# Nanobody mutations at the interface with a DUF971 protein

The target is a DUF971 domain-containing protein from *Luteibacter anthropi*.

Target sequence: MSRPRPLDITLHQASRVLEVVFDNGERFRLPYEYLRVNSPSAEVQGHGPGQKVLVSGKRHVGISAVEPTGHYGVLLRFDDGHASGIFGWDTLHDLGRAYESAWPAYLAQLEEKGLSRE

Starting nanobody, numbered sequentially along the chain: QVQLQESGGGLVQAGGSLRLSCAASRSDSILHLVNWYRQPPGMQRELVATIFSPSVIKYADSVKGRFTISRDRARNTVYLQMNSLKPEDTGVYYCNADVWEPGEDDPDDYWGQGTQVTVSS

This is the structural model for those sequences.
């Protein structure tokens, strides 16, 4: 089965939410913070399996630009200077479907390690 | 088979405006990522602007603030509004789009035939 492909991407700057609509009817509203802390960049994911960094302090991060990159994704330019993560269509879809479970898990990890979203 | 058709080119004086259009030959073909390229005389083709959605747009530095790319999904058409035109904007402008066909598989990359833009001083 082919992976769903996005039809539209919208930045909601007041609420700091990226909205993505896929051709299978799925619609996800993903906080900029969620995208930032799950960026596919080496800064966040590390250099190999199990090396993902628990990124904190991103509650108020903005996205200043969304730029098309190749045929299969976008570059998100965050206003904290992070612009090395290319979010492929499949990555956005996976993050969208994972949000309801991954977001509370992230918050629990911060609490466990005494870190703050601020 | 899908074909892309550019229109709106022509001769204009420096400081003038033109609006280019790019439309697919079939209304049921979904244009996904759409680019405008231009080829100046004697030079290589260069990217001018890209649109996926109103929030996902990129411009070449040389046209920022002067050109605006937009799309009308109902008409399956992409526009390039070119204001404050300069002689260096002269060239053949090409529409290029990723089109996803209902039959799945890889997206196909389509090019239009081009439309001439000539900016006189």

All structures and effects described here were computed, and none was measured in an experiment.

## The CDR2 tip and neighbouring CDR1 residues

Glutamate in place of the binder's Ser55 left the predicted interaction about level with the starting design, which remained the reference. Serine had only grazed the target, whereas glutamate reached Thr10 and Leu11 on a target strand and hydrogen-bonded to the Leu11 backbone. The binder's His32 lost its packing against target Pro6, perhaps offsetting the new bond.

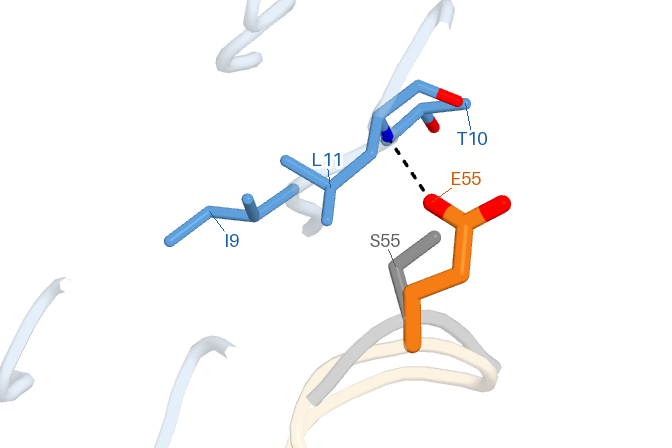
Glutamate in place of Ser55 beside Ile9, Thr10 and Leu11, with the old side chain gray, the new one orange and target residues blue. Throughout, dashed lines are the polar contacts of just the one model drawn; some don't hold up in repeat predictions, and the text doesn't count them.

Tyrosines in place of both Ser55 and Val56 also made little difference to the prediction and were not kept. Tyr55 bonded to the target's Leu11 backbone, while Tyr56 lay against Glu67 and Pro68, giving up valine's contacts with Ile9 and Val66. The binder's Arg73 gained a salt bridge to target Asp8, but its Leu33 and Thr50 came off Pro68. The rings seemed mainly to redistribute contacts.

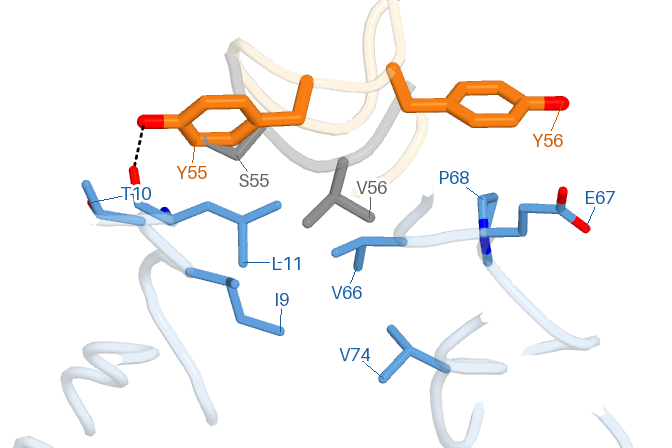
Tyrosines in place of Ser55 and Val56, with target Ile9 to Leu11, Val66 to Pro68, and Val74.

With isoleucine in place of Leu33 in CDR1, the design ranked about the same in the model, and leucine stayed. Isoleucine retained the contact with target Pro68 and added His71 and Trp89. Either branched hydrocarbon apparently suited this patch of rings, and the extra contacts brought no clear benefit.

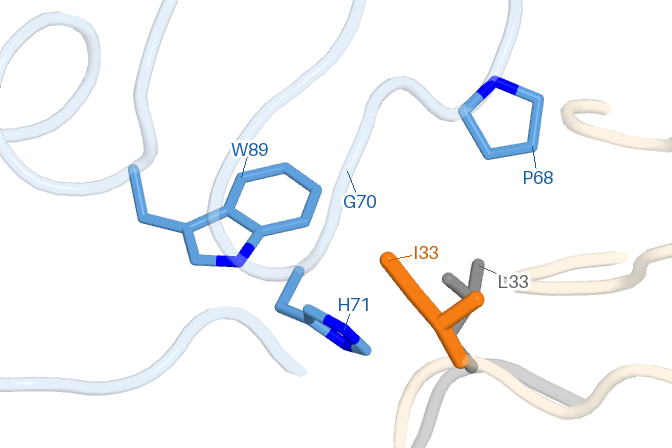
Isoleucine in place of Leu33, with target Pro68, Gly70, His71 and Trp89.

Valine in place of His32, together with aspartate in place of Ser55, strengthened the modelled interaction, and this variant became the reference. Valine surrendered histidine's hydrogen bond to the target's Pro6 backbone and scarcely reached that residue. Aspartate packed against target Leu11 and bonded to its backbone. A short carboxylate is a good acceptor for a backbone NH, but the gain could not be assigned to either mutation alone.

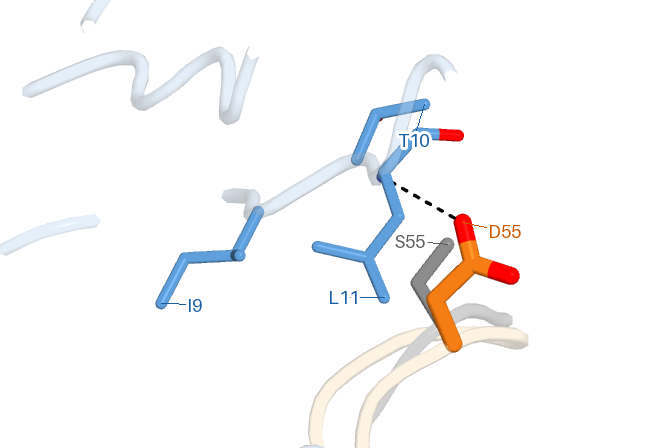
Aspartate in place of Ser55, with target Ile9, Thr10 and Leu11.

A large predicted loss followed from tryptophan in place of Leu33 combined with valine in place of Asp55. The model could not place this variant reliably, so the reference stood. Tryptophan may have been too bulky where leucine had met target Pro68 and His71, and valine's side chain could not reproduce the hydrogen bond to Leu11. Either could have been responsible.

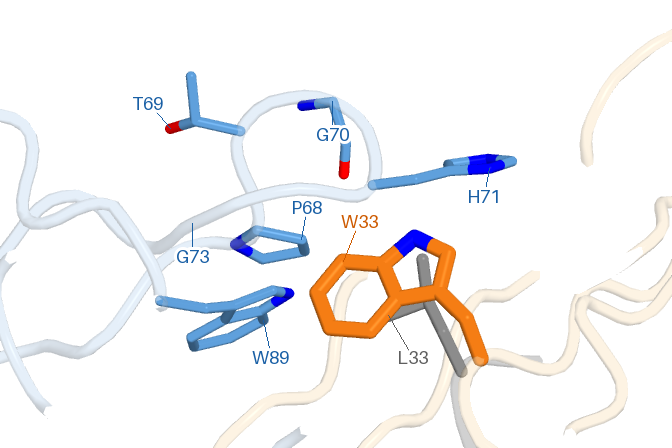
Tryptophan in place of Leu33, with target Pro68 to His71, Gly73 and Trp89.

## CDR3 beside the target's Asp23

Phenylalanine in place of Trp100 was neutral in the prediction and was not adopted at this stage. In the reference, tryptophan rested against target Asp23, and phenylalanine did likewise. The larger ring system and its NH therefore appeared dispensable.

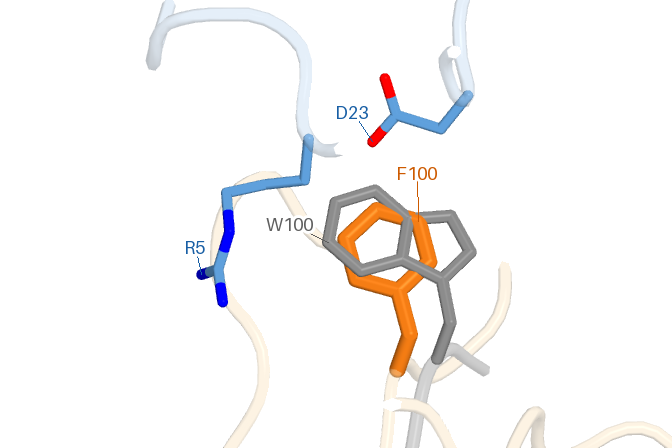
Phenylalanine in place of Trp100, with target Arg5 and Asp23.

## CDR2 along the target's strands

Asparagine in place of Asp55 came out behind in the prediction, so aspartate was retained. Aspartate had bonded to the target's Leu11 backbone, but the asparagine variant had no dependable bound arrangement to compare. Because the side chains are nearly the same size, the loss suggested that the charge or the second acceptor oxygen mattered.

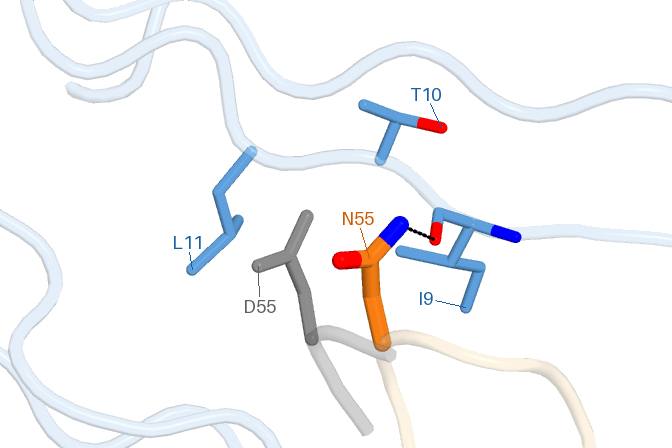
Asparagine in place of Asp55, with target Ile9, Thr10 and Leu11.

Tyrosine in place of Phe52 made the binder less likely to bind, by the model, and was set aside. Phenylalanine had lain against the target's Pro6 to Ile9 stretch and Trp89. The variant's placement was uncertain, but this largely nonpolar site may have lacked room or a partner for the added hydroxyl.

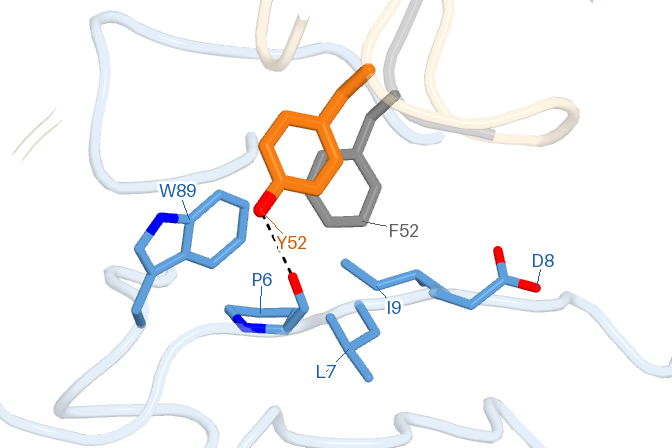
Tyrosine in place of Phe52, with target Pro6 to Ile9 and Trp89.

The modelled interaction became much weaker with methionine in place of Ser53, leaving the reference unchanged. Serine had hydrogen-bonded to the backbone of target Ile9, and no convincing complex emerged without it. Methionine has no hydroxyl and is considerably longer, a likely mismatch for a position so close to the target's main chain.

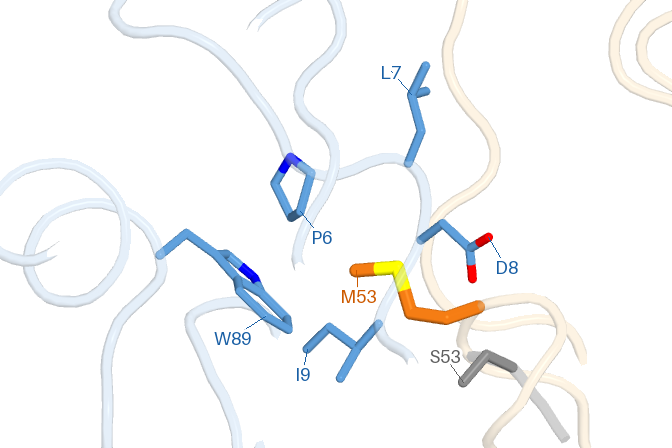
Methionine in place of Ser53, with target Pro6 to Ile9 and Trp89.

Alanine in place of Thr50 gave a predicted gain and was carried into a new reference. Threonine had packed against target Pro68, which alanine only brushed, and the binder's Leu33 lost contact with target His71. These contacts did not explain the improvement. Removing a branched, polar side chain may have eased crowding or avoided burying a hydroxyl against proline.

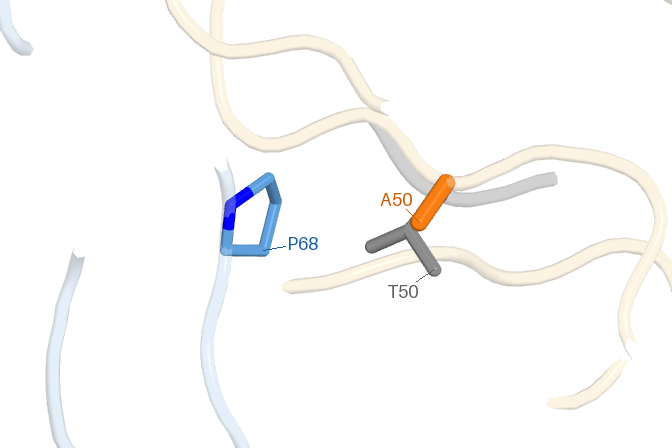
Alanine in place of Thr50, with target Pro68.

Arginine in place of Ser53, paired with asparagine in place of Asp98, fell far behind in the prediction and was dropped. No trustworthy complex was obtained. Both original residues had made hydrogen bonds to the target, Ser53 to the Ile9 backbone and Asp98, in CDR3, to His71. The earlier methionine result made bulk at position 53 a plausible cause, leaving the effect of Asn98 unresolved.

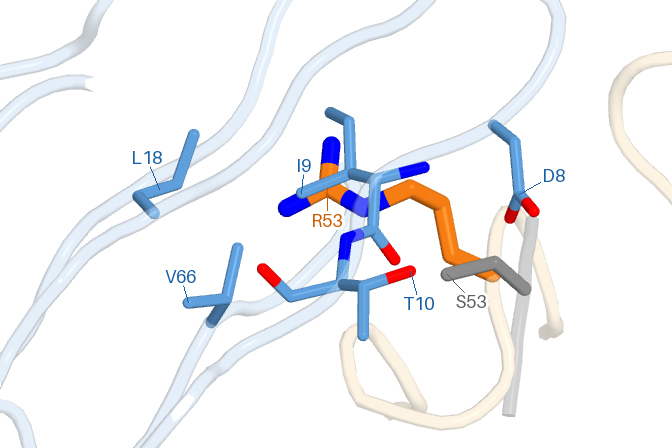
Arginine in place of Ser53, laid onto the earlier design's pose, with target Asp8 to Thr10, Leu18 and Val66.

Leucine in place of Phe52 produced a large predicted gain, and the variant took over as the reference. Leucine kept the contacts with target Asp8, Ile9 and Trp89 while releasing Pro6 and Leu7. Elsewhere on the binder, Val32 now met target Leu7, Leu33 returned to His71, and Asn96 hydrogen-bonded to His71. Taken with the tyrosine result, this suggested that a smaller nonpolar residue let the surrounding loops settle more closely.

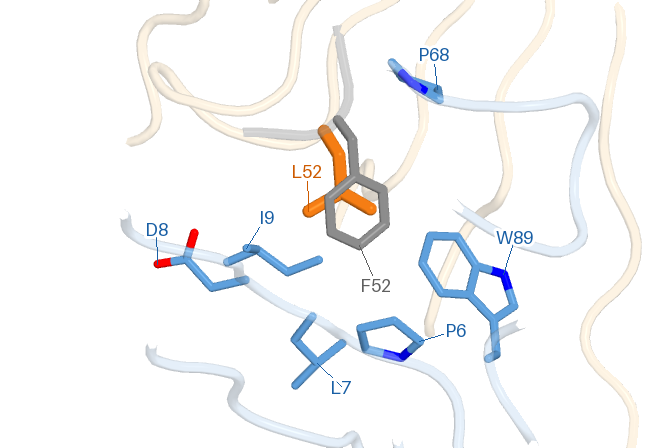
Leucine in place of Phe52, with target Pro6 to Ile9, Pro68 and Trp89.

## CDR1 and CDR3 around the target's Leu7

With arginine in place of Ile30 and phenylalanine in place of Trp100, the design ranked higher in the model, and both mutations entered the reference. Isoleucine had made no lasting contact, whereas arginine, a long hydrogen-bond donor, reached the backbone of target Leu7. Phenylalanine preserved the packing that tryptophan by then had against Leu7 and Asp23. Its earlier neutrality pointed toward arginine as the source of the gain, although arginine was never tested alone.

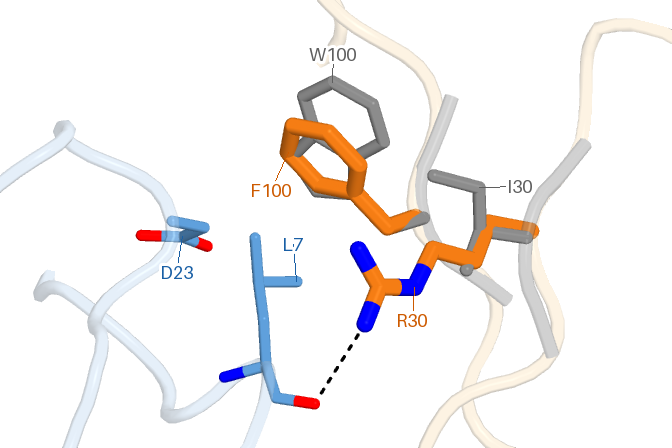
Arginine in place of Ile30 and phenylalanine in place of Trp100, with target Leu7 and Asp23.

## The target's His71 loop and the Ile9 to Leu11 strand

Histidine in place of Asn35, along with asparagine in place of Asp55, weakened the modelled interaction, and neither was kept. Where Asn35 had hardly reached target His71, histidine packed against it and bonded to the Gly70 backbone. Asn55 stayed against target Leu11 but lacked aspartate's hydrogen bond, and the binder's Leu52 came away from target Asp8. The result agreed with the earlier loss from Asn55 alone, so His35 could not be judged separately.

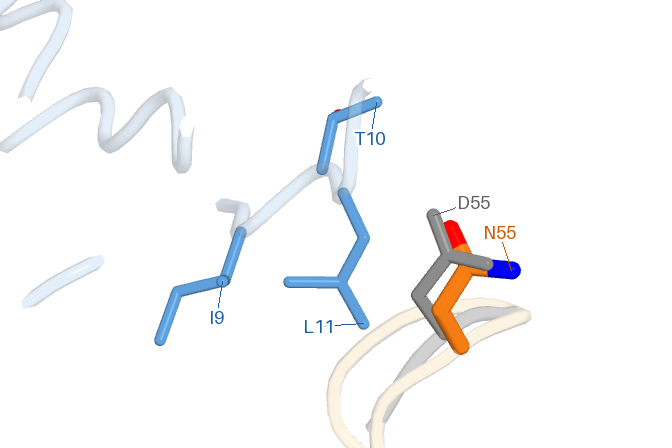
Asparagine in place of Asp55, with target Ile9, Thr10 and Leu11.

The variant with proline in place of Leu33 and glycine in place of Ser53 was far less likely to bind, by the model, and was discarded. Proline made only glancing contact with target Pro68 and His71, and glycine lost the bond to the Ile9 backbone. The binder shifted, also breaking the hydrogen bonds from its Arg30 to Leu7 and its Asn96 to His71. Both mutations can alter loop shape, which may explain why the disruption spread.

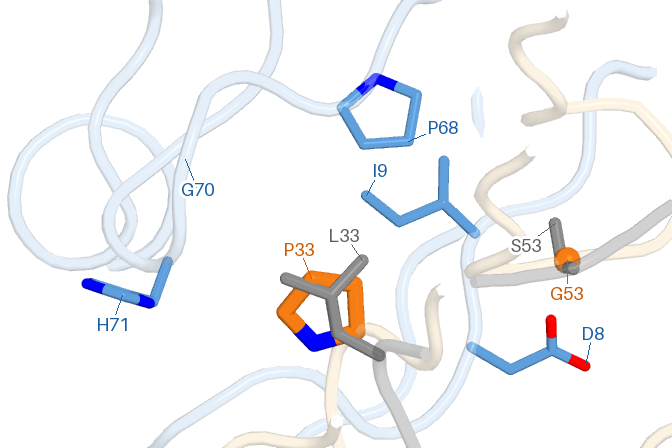
Proline in place of Leu33 and glycine in place of Ser53, with target Asp8, Ile9, Pro68, Gly70 and His71.

Methionine in place of Leu33 plus leucine in place of Phe100 ranked far lower in the prediction, so the reference held. Methionine kept target Pro68 but exchanged His71 for Trp89, while Leu100 kept Asp23 and lost Leu7. The binder's Arg30 also lost its bond to the Leu7 backbone. These conservative-looking mutations seemed to loosen the hold on both Leu7 and His71, though their shares of the loss were unknown.

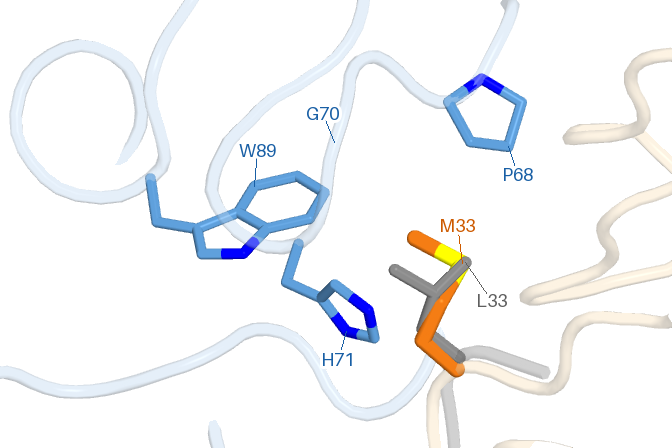
Methionine in place of Leu33, with target Pro68, Gly70, His71 and Trp89.

Glutamate in place of Asp55 caused a large predicted loss and was not retained. It packed against target Thr10 and Leu11 but no longer bonded to the Leu11 backbone, so charge alone was insufficient. Glutamate had made that bond in the starting design, without net benefit. The interface may since have settled into a spacing that suited only the shorter acid.

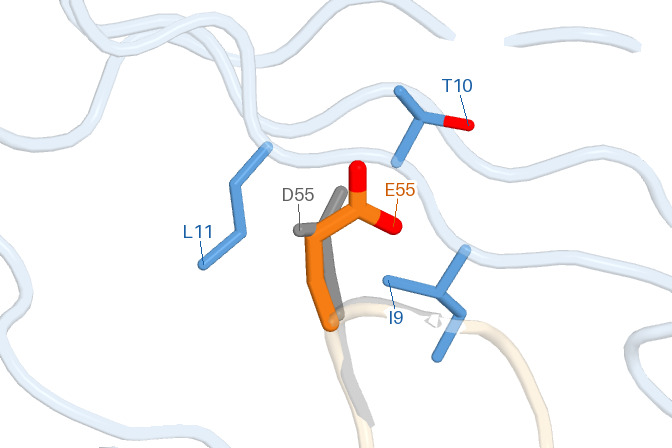
Glutamate in place of Asp55, with target Ile9, Thr10 and Leu11.

## The resulting design

The best design carried Arg30, Val32, Ala50, Leu52, Asp55 and Phe100 as its mutations. It came out far ahead of the starting nanobody in the prediction, with a confidently modelled interface.

Final sequence: QVQLQESGGGLVQAGGSLRLSCAASRSDSRLVLVNWYRQPPGMQRELVAAILSPDVIKYADSVKGRFTISRDRARNTVYLQMNSLKPEDTGVYYCNADVFEPGEDDPDDYWGQGTQVTVSS

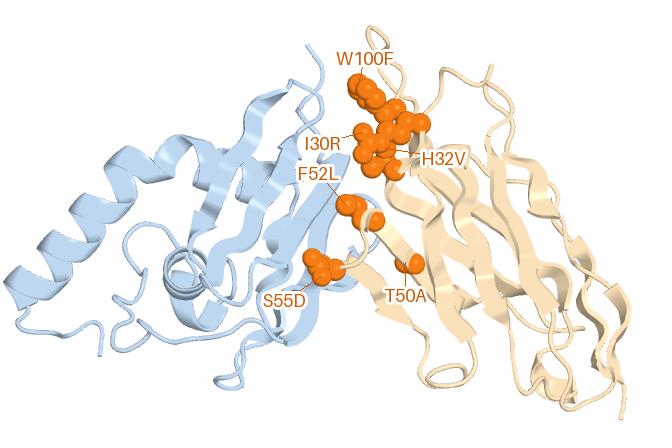
The whole final complex, with the target pale blue, the binder pale orange and side chains that differ from the start as orange spheres.

## What the target asks of a binder

The predictions favored a binder that hydrogen-bonded to the exposed backbone of the target's Leu7 to Leu11 strand, with Arg30 reaching Leu7, Ser53 reaching Ile9 and Asp55 reaching Leu11. Position 55 appeared to need both aspartate's charge and its short reach, since asparagine and glutamate each fell behind it. Every variant that replaced Ser53 suffered a large predicted loss, although only methionine was tested alone.

Beside these bonds, the model preferred compact nonpolar side chains: leucine at 52 against target Ile9 and Trp89, alanine at 50 beside Pro68, and leucine at 33 against Pro68 and His71, with isoleucine comparable there in the starting design. At 100, either phenylalanine or tryptophan served. The binder's Asn96 and Asp98 bonded to target His71, and its Arg73 paired with Asp8, but none was tested individually.

The predictions argued against aromatic rings at 52 and long side chains at 53. With less certainty, because they came only in paired mutations, they also disfavored tryptophan, proline or methionine at 33 and leucine at 100. Adding contacts often achieved little, while the clearest single gains came from making side chains smaller at 50 and 52.